# Side-chain swaps in a minibinder against a bacterial thioredoxin-like protein

The binder covers a patch of helices and an adjoining loop on its target, a bacterial thioredoxin-like fold domain-containing protein. A phenylalanine and several aliphatic side chains make much of this surface hydrophobic, while arginines and a lysine add positive charge.

Target sequence: MKIELFRTILCPRCLFVSRILKKIVADSPHLELETIEVATNLTQTRQAGIKTVPAIRIGNDVLTGIILTPRMIRRFIDQHLPDDAAGQNRPGH

Starting minibinder, 89 residues: NPNRPPSPAEFDVFDEDMQDFLEEMEEEMQNPDPKGAAERMRRKARRIVKKHPFREFAMIVIGYFTDFMSNMAFSPAETAAMVAKILAN

Here is the predicted structure of the unmutated complex.
Amino acid sequence: MKIELFRTILCPRCLFVSRILKKIVADSPHLELETIEVATNLTQTRQAGIKTVPAIRIGNDVLTGIILTPRMIRRFIDQHLPDDAAGQNRPGH
Amino acid sequence: NPNRPPSPAEFDVFDEDMQDFLEEMEEEMQNPDPKGAAERMRRKARRIVKKHPFREFAMIVIGYFTDFMSNMAFSPAETAAMVAKILAN
């Protein structure tokens, strides 16, 4: 499952969110992370409806806000996992 | 040396403290007393910055704090004064 992070290099909050996403993807071989630099992809960012960064997109759904906690990010990812893949991706859950 | 990159273990401890800090900040954004909320978040931000003495971590904490202050309708001058208290030795 592809997770897209919309960010910019002048965004301290994006640094934290990027670290959290990298940890989640590292633990789950069925997940992949694509980082989209907004400053060099303005058209793609606007077409995706992204108005603020950091923003996390899975398919057509976007999670964004001033406060993106690890719990919110994991919940957003879990909501998009297939039921079988979620069981296989998280031993003991 | 606050300019060196943190180790993976140093990041892990910071990330745990940041999780608690951000959950508290989300709650405080709904608080009907914005001055009390801002003072509590300033004190928590300072504790994290002092506990984790790396420039990269301070930048992250200050970034969240300044956006919190803006969301709570504080002026840039009020925000700068509180940031100075977070960073003071």

On the target, one helical stretch presents P12, R13, L15, F16, V17, R19, I20 and K23. The loop from I66 to T69 leads into another, carrying P70, R71 and M72. The binder meets this surface with its first and third helices.

Structures and binding changes alike come from a model that predicts and scores the complex, not from laboratory measurements. Each trial makes one or two swaps in the template, meaning the best design so far, and is compared with it.

## Trial 1: I60M and Y64A

Together, I60M and Y64A rank far worse than the starting template. Both original residues lie on the binder's third helix and touch target F16, and Y64 also meets target R13. The variant has no reliable predicted placement. Alanine removes a broad ring and methionine replaces a branched side chain with a flexible one, so either could loosen the packing.

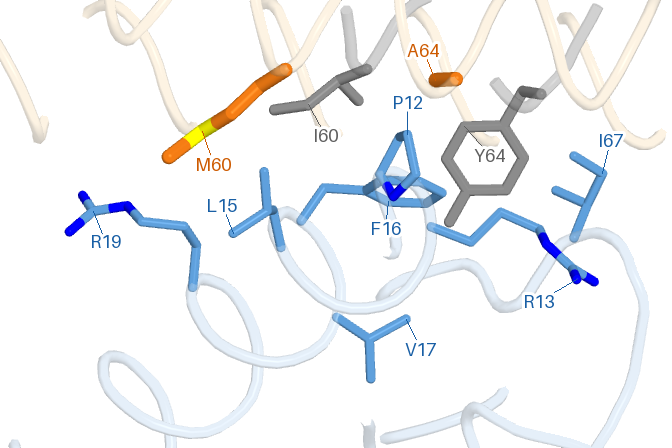
Y64A and I60M among target P12, R13, L15, F16, R19 and I67, with old side chains gray, new ones orange and target residues blue. Here and below, any dashes link polar atoms that lie close in one sampled model; the text counts only contacts that most of the models share.

## Trial 2: E23M and Y64L

The calculation strongly disfavors E23M with Y64L. In the template, E23 on the first helix forms a salt bridge with target R71, which neutral methionine cannot do. Leucine, meanwhile, lacks the flat face that Y64 offers target R13 and F16. The model cannot place this variant with confidence, and the two effects cannot be separated here.

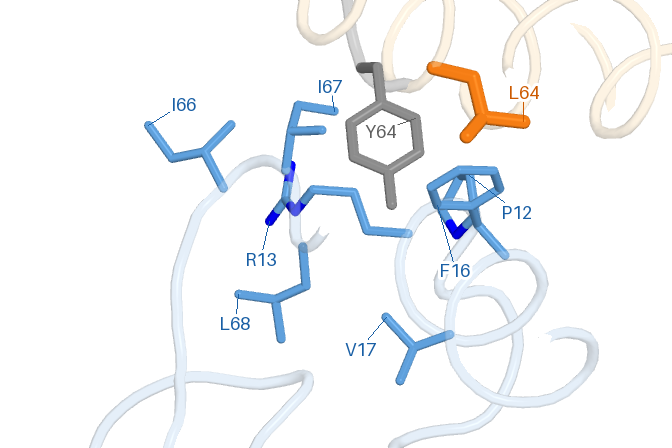
Y64L with nearby target residues, including R13, F16, I66 and I67.

## Trial 3: M29E

M29E underperforms in silico. The binder's methionine, on the first helix, rests against I67 of the target loop. How the variant sits is uncertain, but a carboxylate prefers water and is probably a poor partner for that hydrocarbon side chain.

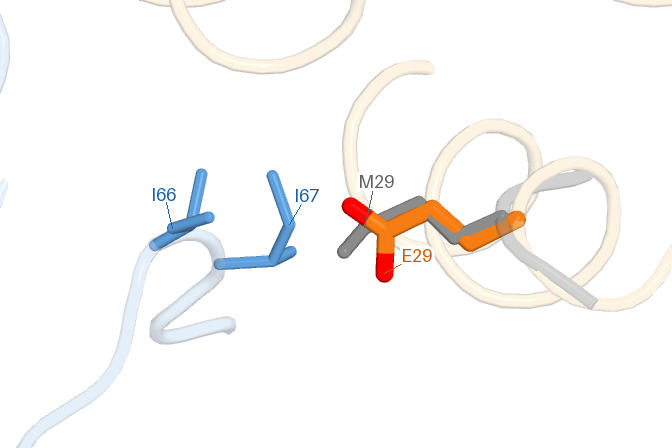
M29E beside target I66 and I67, with the variant laid onto the template's pose.

## Trial 4: Q19L and E26Y

Pairing Q19L with E26Y is predicted to destabilize the complex greatly. On the template's first helix, Q19 lies against target P70, while E26 only grazes target I67 and M72. Both swaps add hydrophobic surface near hydrophobic partners, yet no dependable arrangement emerges. The loss of the amide, the bulk of the tyrosine or both may be responsible.

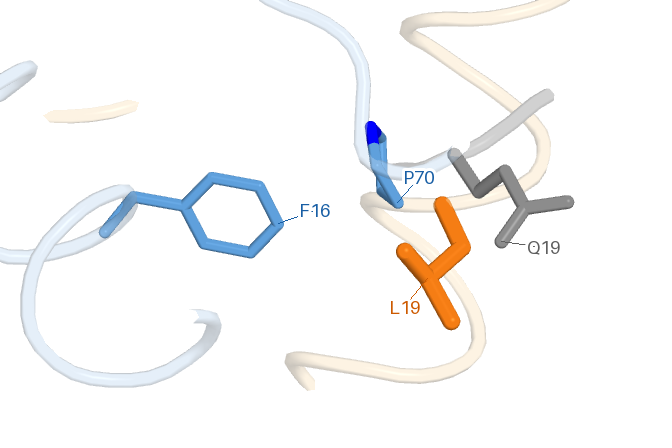
Q19L shown with target F16 and P70.

## Trial 5: M18L

M18L is far inferior by the score. Binder M18 reaches from the first helix to target F16, and with leucine the binding mode becomes uncertain. The two side chains are similar in size and both nonpolar, so shape is the likely issue: unbranched methionine can bend against a ring in ways that leucine cannot.

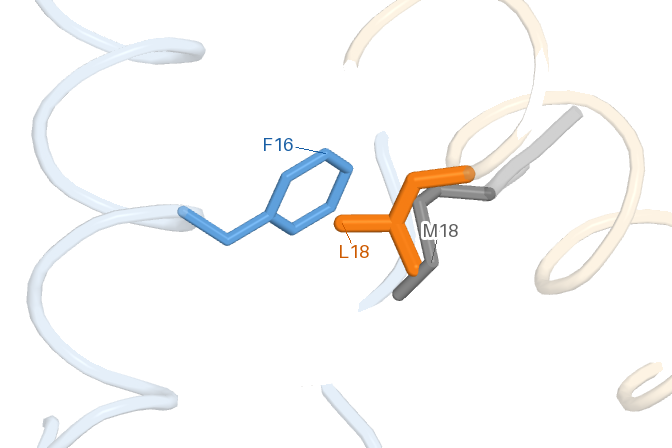
M18L next to target F16.

## Trial 6: E26K

E26K outperforms the template in silico. Where glutamate hardly reaches target I67 and M72, lysine settles against both, and binder E23 gains a hydrogen bond to target T69. Lysine's longer hydrocarbon stem plausibly supplies the packing while its charged tip stays in water. The swap is carried forward in the new template.

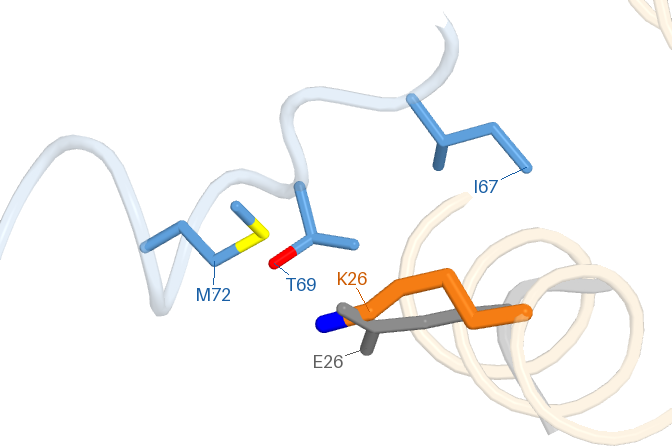
E26K with target I67, T69 and M72.

## Trial 7: E23K

With E23K, the design ranks worse. The template's glutamate has a salt bridge to target R71 and a hydrogen bond to target T69, whereas lysine makes no lasting contact with the target. The same substitution thus fares differently three residues away, probably because here it removes a charge pair and brings like charges near each other.

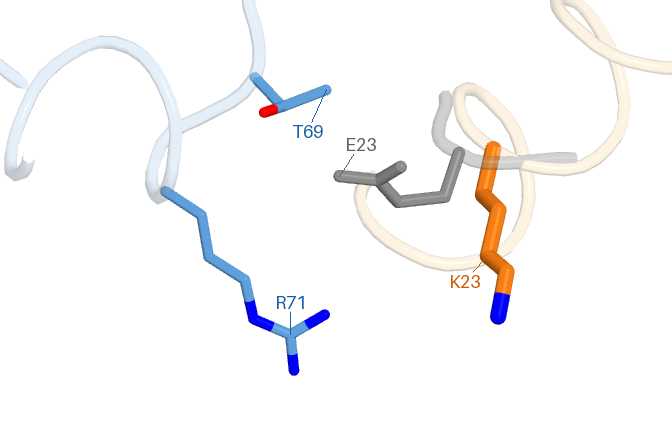
E23K with target T69 and R71.

## Trial 8: L22F and E23A

The combination of L22F and E23A underperforms by a wide margin in silico. Binder L22, on the first helix, nestles against target F16, I67 and T69, where phenylalanine may be too large. Alanine also gives up the polar links from binder E23 to target T69 and R71. The variant's contacts cannot be read reliably, and either swap could contribute.

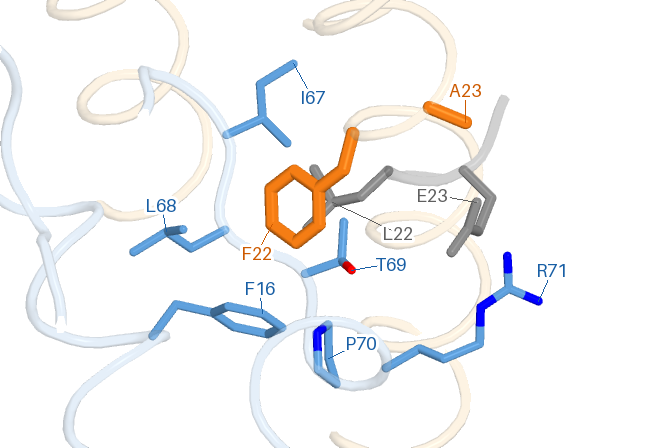
L22F and E23A beside target F16 and the stretch from I67 to R71.

## Trial 9: M18G

M18G is heavily disfavored by the calculation. Glycine removes the side chain that touches target F16 and tends to weaken helices, and the model finds no convincing fit. Since leucine also fares badly here, the position appears to depend on methionine's particular reach and shape.

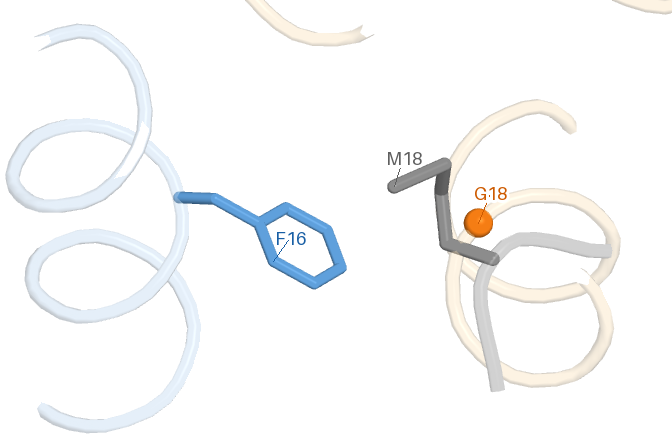
M18G next to target F16.

## Trial 10: F14M and L22V

Swapping in F14M and L22V gives a design that ranks far worse. On the template's first helix, F14 contacts target F16, and L22 spans that ring and the target loop. Methionine forfeits the contact between aromatic rings, while valine is shorter than leucine and less suited to a helix. Either might explain why the binder no longer docks convincingly.

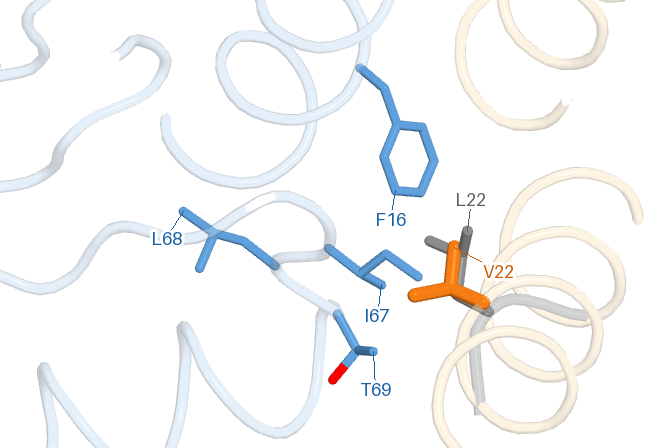
L22V near target F16, I67, L68 and T69, with the variant superimposed on the template's pose.

## Trial 11: D12T and I60V

By the score, D12T with I60V is much inferior. Binder D12, on the first helix, forms a salt bridge with target K23, and binder I60 leans on target L15 and F16. Threonine drops the charge and valine trims away a carbon. With no trustworthy structure for the variant, the cost cannot be assigned to one or the other.

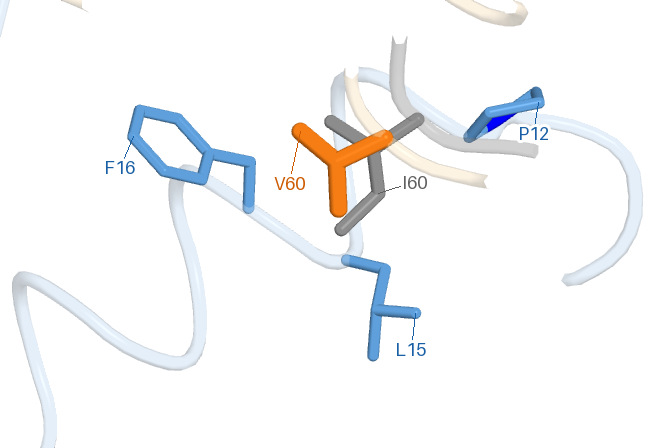
I60V with target P12, L15 and F16.

## Trial 12: Q19L

On its own, Q19L is predicted to destabilize the complex severely. In this template, Q19 both touches target P70 and forms a hydrogen bond with the backbone of target R71. Leucine cannot make that bond, and the variant's placement is unresolved. The amide may act as a directional anchor for the helix, and its loss could also account for trial 4.

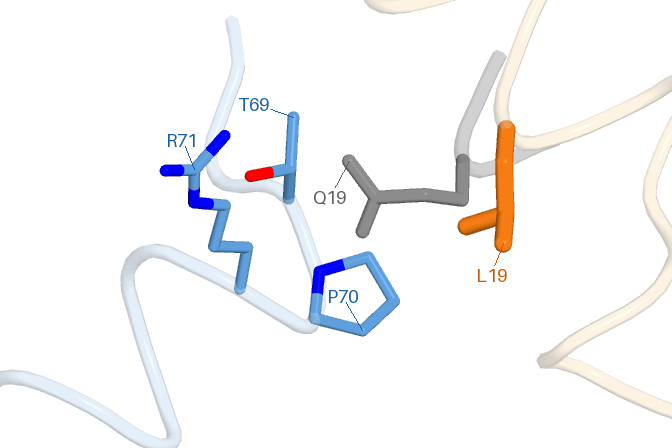
Q19L beside target T69, P70 and R71.

## Trial 13: L22F

L22F alone ranks far worse than the template. Even with binder E23 intact, unlike in trial 8, the model cannot seat the binder with confidence. The space that leucine occupies among target F16, I67 and T69 seems unable to accept a rigid aromatic ring.

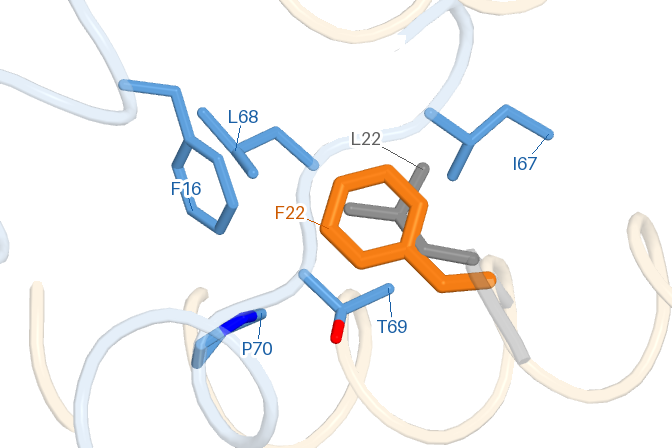
L22F among target F16, I67, L68, T69 and P70.

## Trial 14: Y64L

As a single swap, Y64L sharply underperforms in silico. The binder's tyrosine lies against target R13 and F16, and aromatic rings are good partners for both arginine and phenylalanine. Leucine leaves the complex poorly defined, which suggests that hydrophobicity is not enough without the ring's breadth or its hydroxyl.

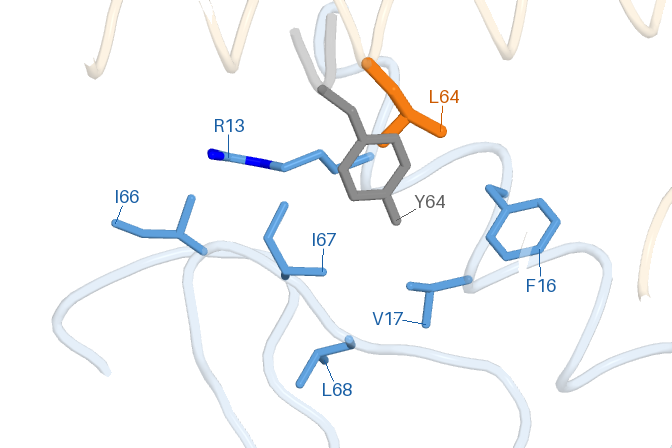
Y64L with target R13, F16, V17 and loop residues I66 to L68.

## Trial 15: E56R and M59A

E56R plus M59A is strongly disfavored by the calculation. On the template's third helix, E56 touches target L15 and forms a salt bridge with target R19, while M59 merely brushes target P12. No clear binding mode is predicted for the variant. Repulsion between arginines is a plausible cause, though an effect of M59A cannot be excluded.

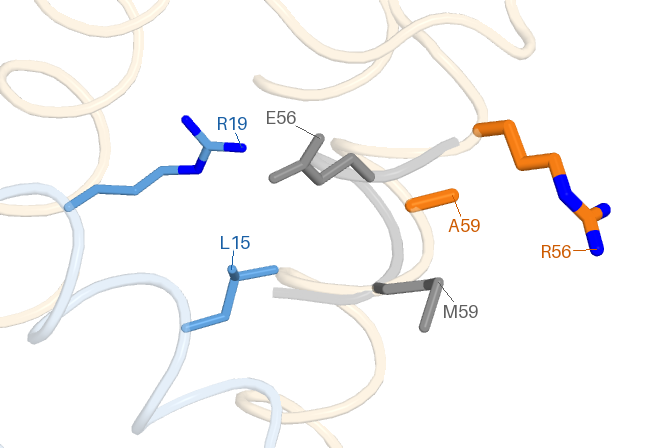
E56R and M59A with target L15 and R19, the variant overlaid on the template's pose.

## Trial 16: Y64R

A large destabilization of the complex is predicted for Y64R. It replaces the ring that meets target R13 and F16 with a positive side chain, which R13 may repel, and the new contacts are uncertain. Every replacement tried here, whether alanine, leucine or arginine, lacks the aromatic ring, so that loss may be the common problem.

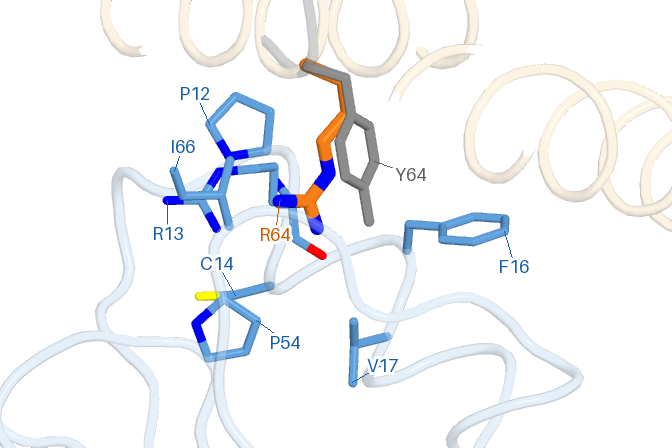
Y64R laid onto the template's pose, near target residues including R13, C14, F16, P54 and I66.

## Trial 17: L22W

L22W proves far inferior by the score. Tryptophan is much bulkier than the leucine that fits against target F16, I67 and T69, and the model reaches no firm placement. Both aromatic swaps fare badly, as does the pair containing the smaller valine, consistent with a site closely matched to leucine.

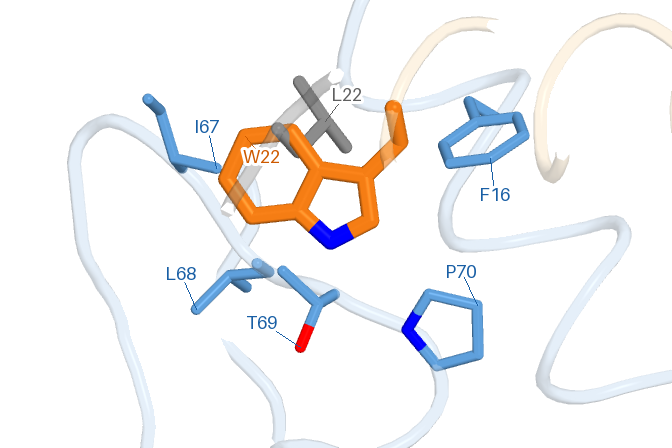
L22W among target F16 and residues I67 to P70.

## Trial 18: F57N

F57N ranks far better than the template. Neither phenylalanine nor asparagine at this third-helix position makes a persistent contact with the target, and binder E23 loses its hydrogen bond to target T69. The contacts therefore do not explain the gain, although an indirect effect on the binder's own fold is possible. F57N joins E26K in the template.

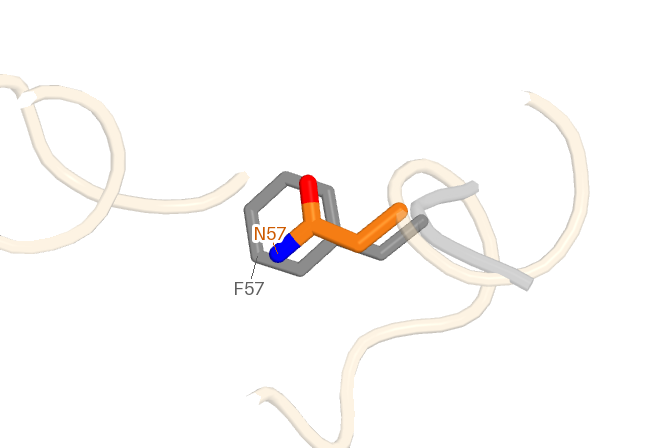
F57N, with no target residue close enough to be drawn.

## Trial 19: D15I and D67A

The calculation favors D15I with D67A, and both are kept. In the starting design, D15 on the first helix has salt bridges to target R19 and K23, but in the current template it only touches target P70. Isoleucine retains that contact and adds target I20, so a nonpolar side chain seems to suit these surroundings.

On the binder's third helix, A67 still meets target R13 but lacks aspartate's salt bridge, and Y64 gains a contact with target I67. The extra packing may outweigh the lost charge pair, though neither swap is tested alone.

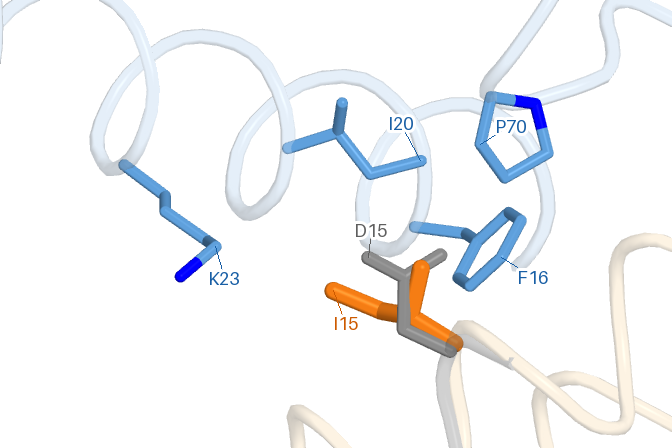
D15I with target F16, I20, K23 and P70.

## The resulting design: D15I, E26K, F57N and D67A

The best design overall carries these four swaps. It ranks far better than the start, and its interface is predicted with confidence.

Final sequence: NPNRPPSPAEFDVFIEDMQDFLEEMKEEMQNPDPKGAAERMRRKARRIVKKHPFRENAMIVIGYFTAFMSNMAFSPAETAAMVAKILAN

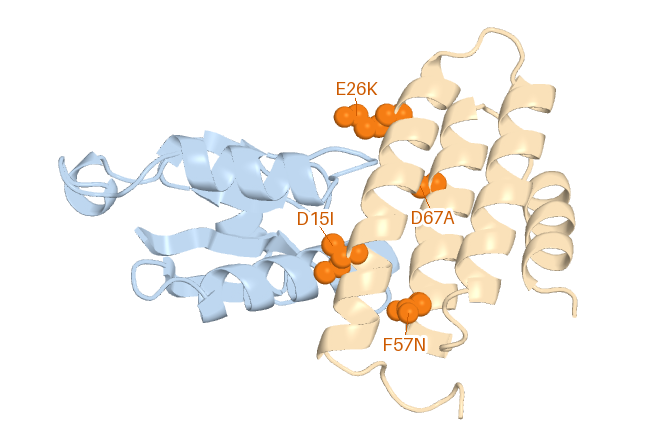
The whole final complex, with the target pale blue, the binder pale orange and the side chains that differ from the start as orange spheres.

## What this target wants from a binder

The predictions favor closely fitted packing around target F16, supplied by binder F11, F14, M18, I60 and Y64, and around target I67, supplied by binder L22, M25, K26, M29 and Y64. Single swaps support methionine at binder positions 18 and 29, leucine at 22, tyrosine at 64 and lysine over glutamate at 26.

Among polar contacts, the predictions favor binder Q19 bonding to the backbone of target R71, and binder E23 pairing with that arginine's charge. Salt bridges from binder D12 and E56 to target K23 and R19, respectively, also remain, but are tested only in double swaps. Not every acid appears necessary: binder I15 and A67 are favored as a pair over two aspartates. Positions without steady target contacts deserve attention too, given the large computed gain from binder N57.

The swaps to avoid, by these predictions, are aromatic bulk at binder position 22, leucine or glycine at 18, loss of the ring at 64, loss of the amide at 19, a positive charge at 23 and a negative one at 29. Even a conservative swap can be costly on this surface, where shape appears to matter alongside hydrophobicity.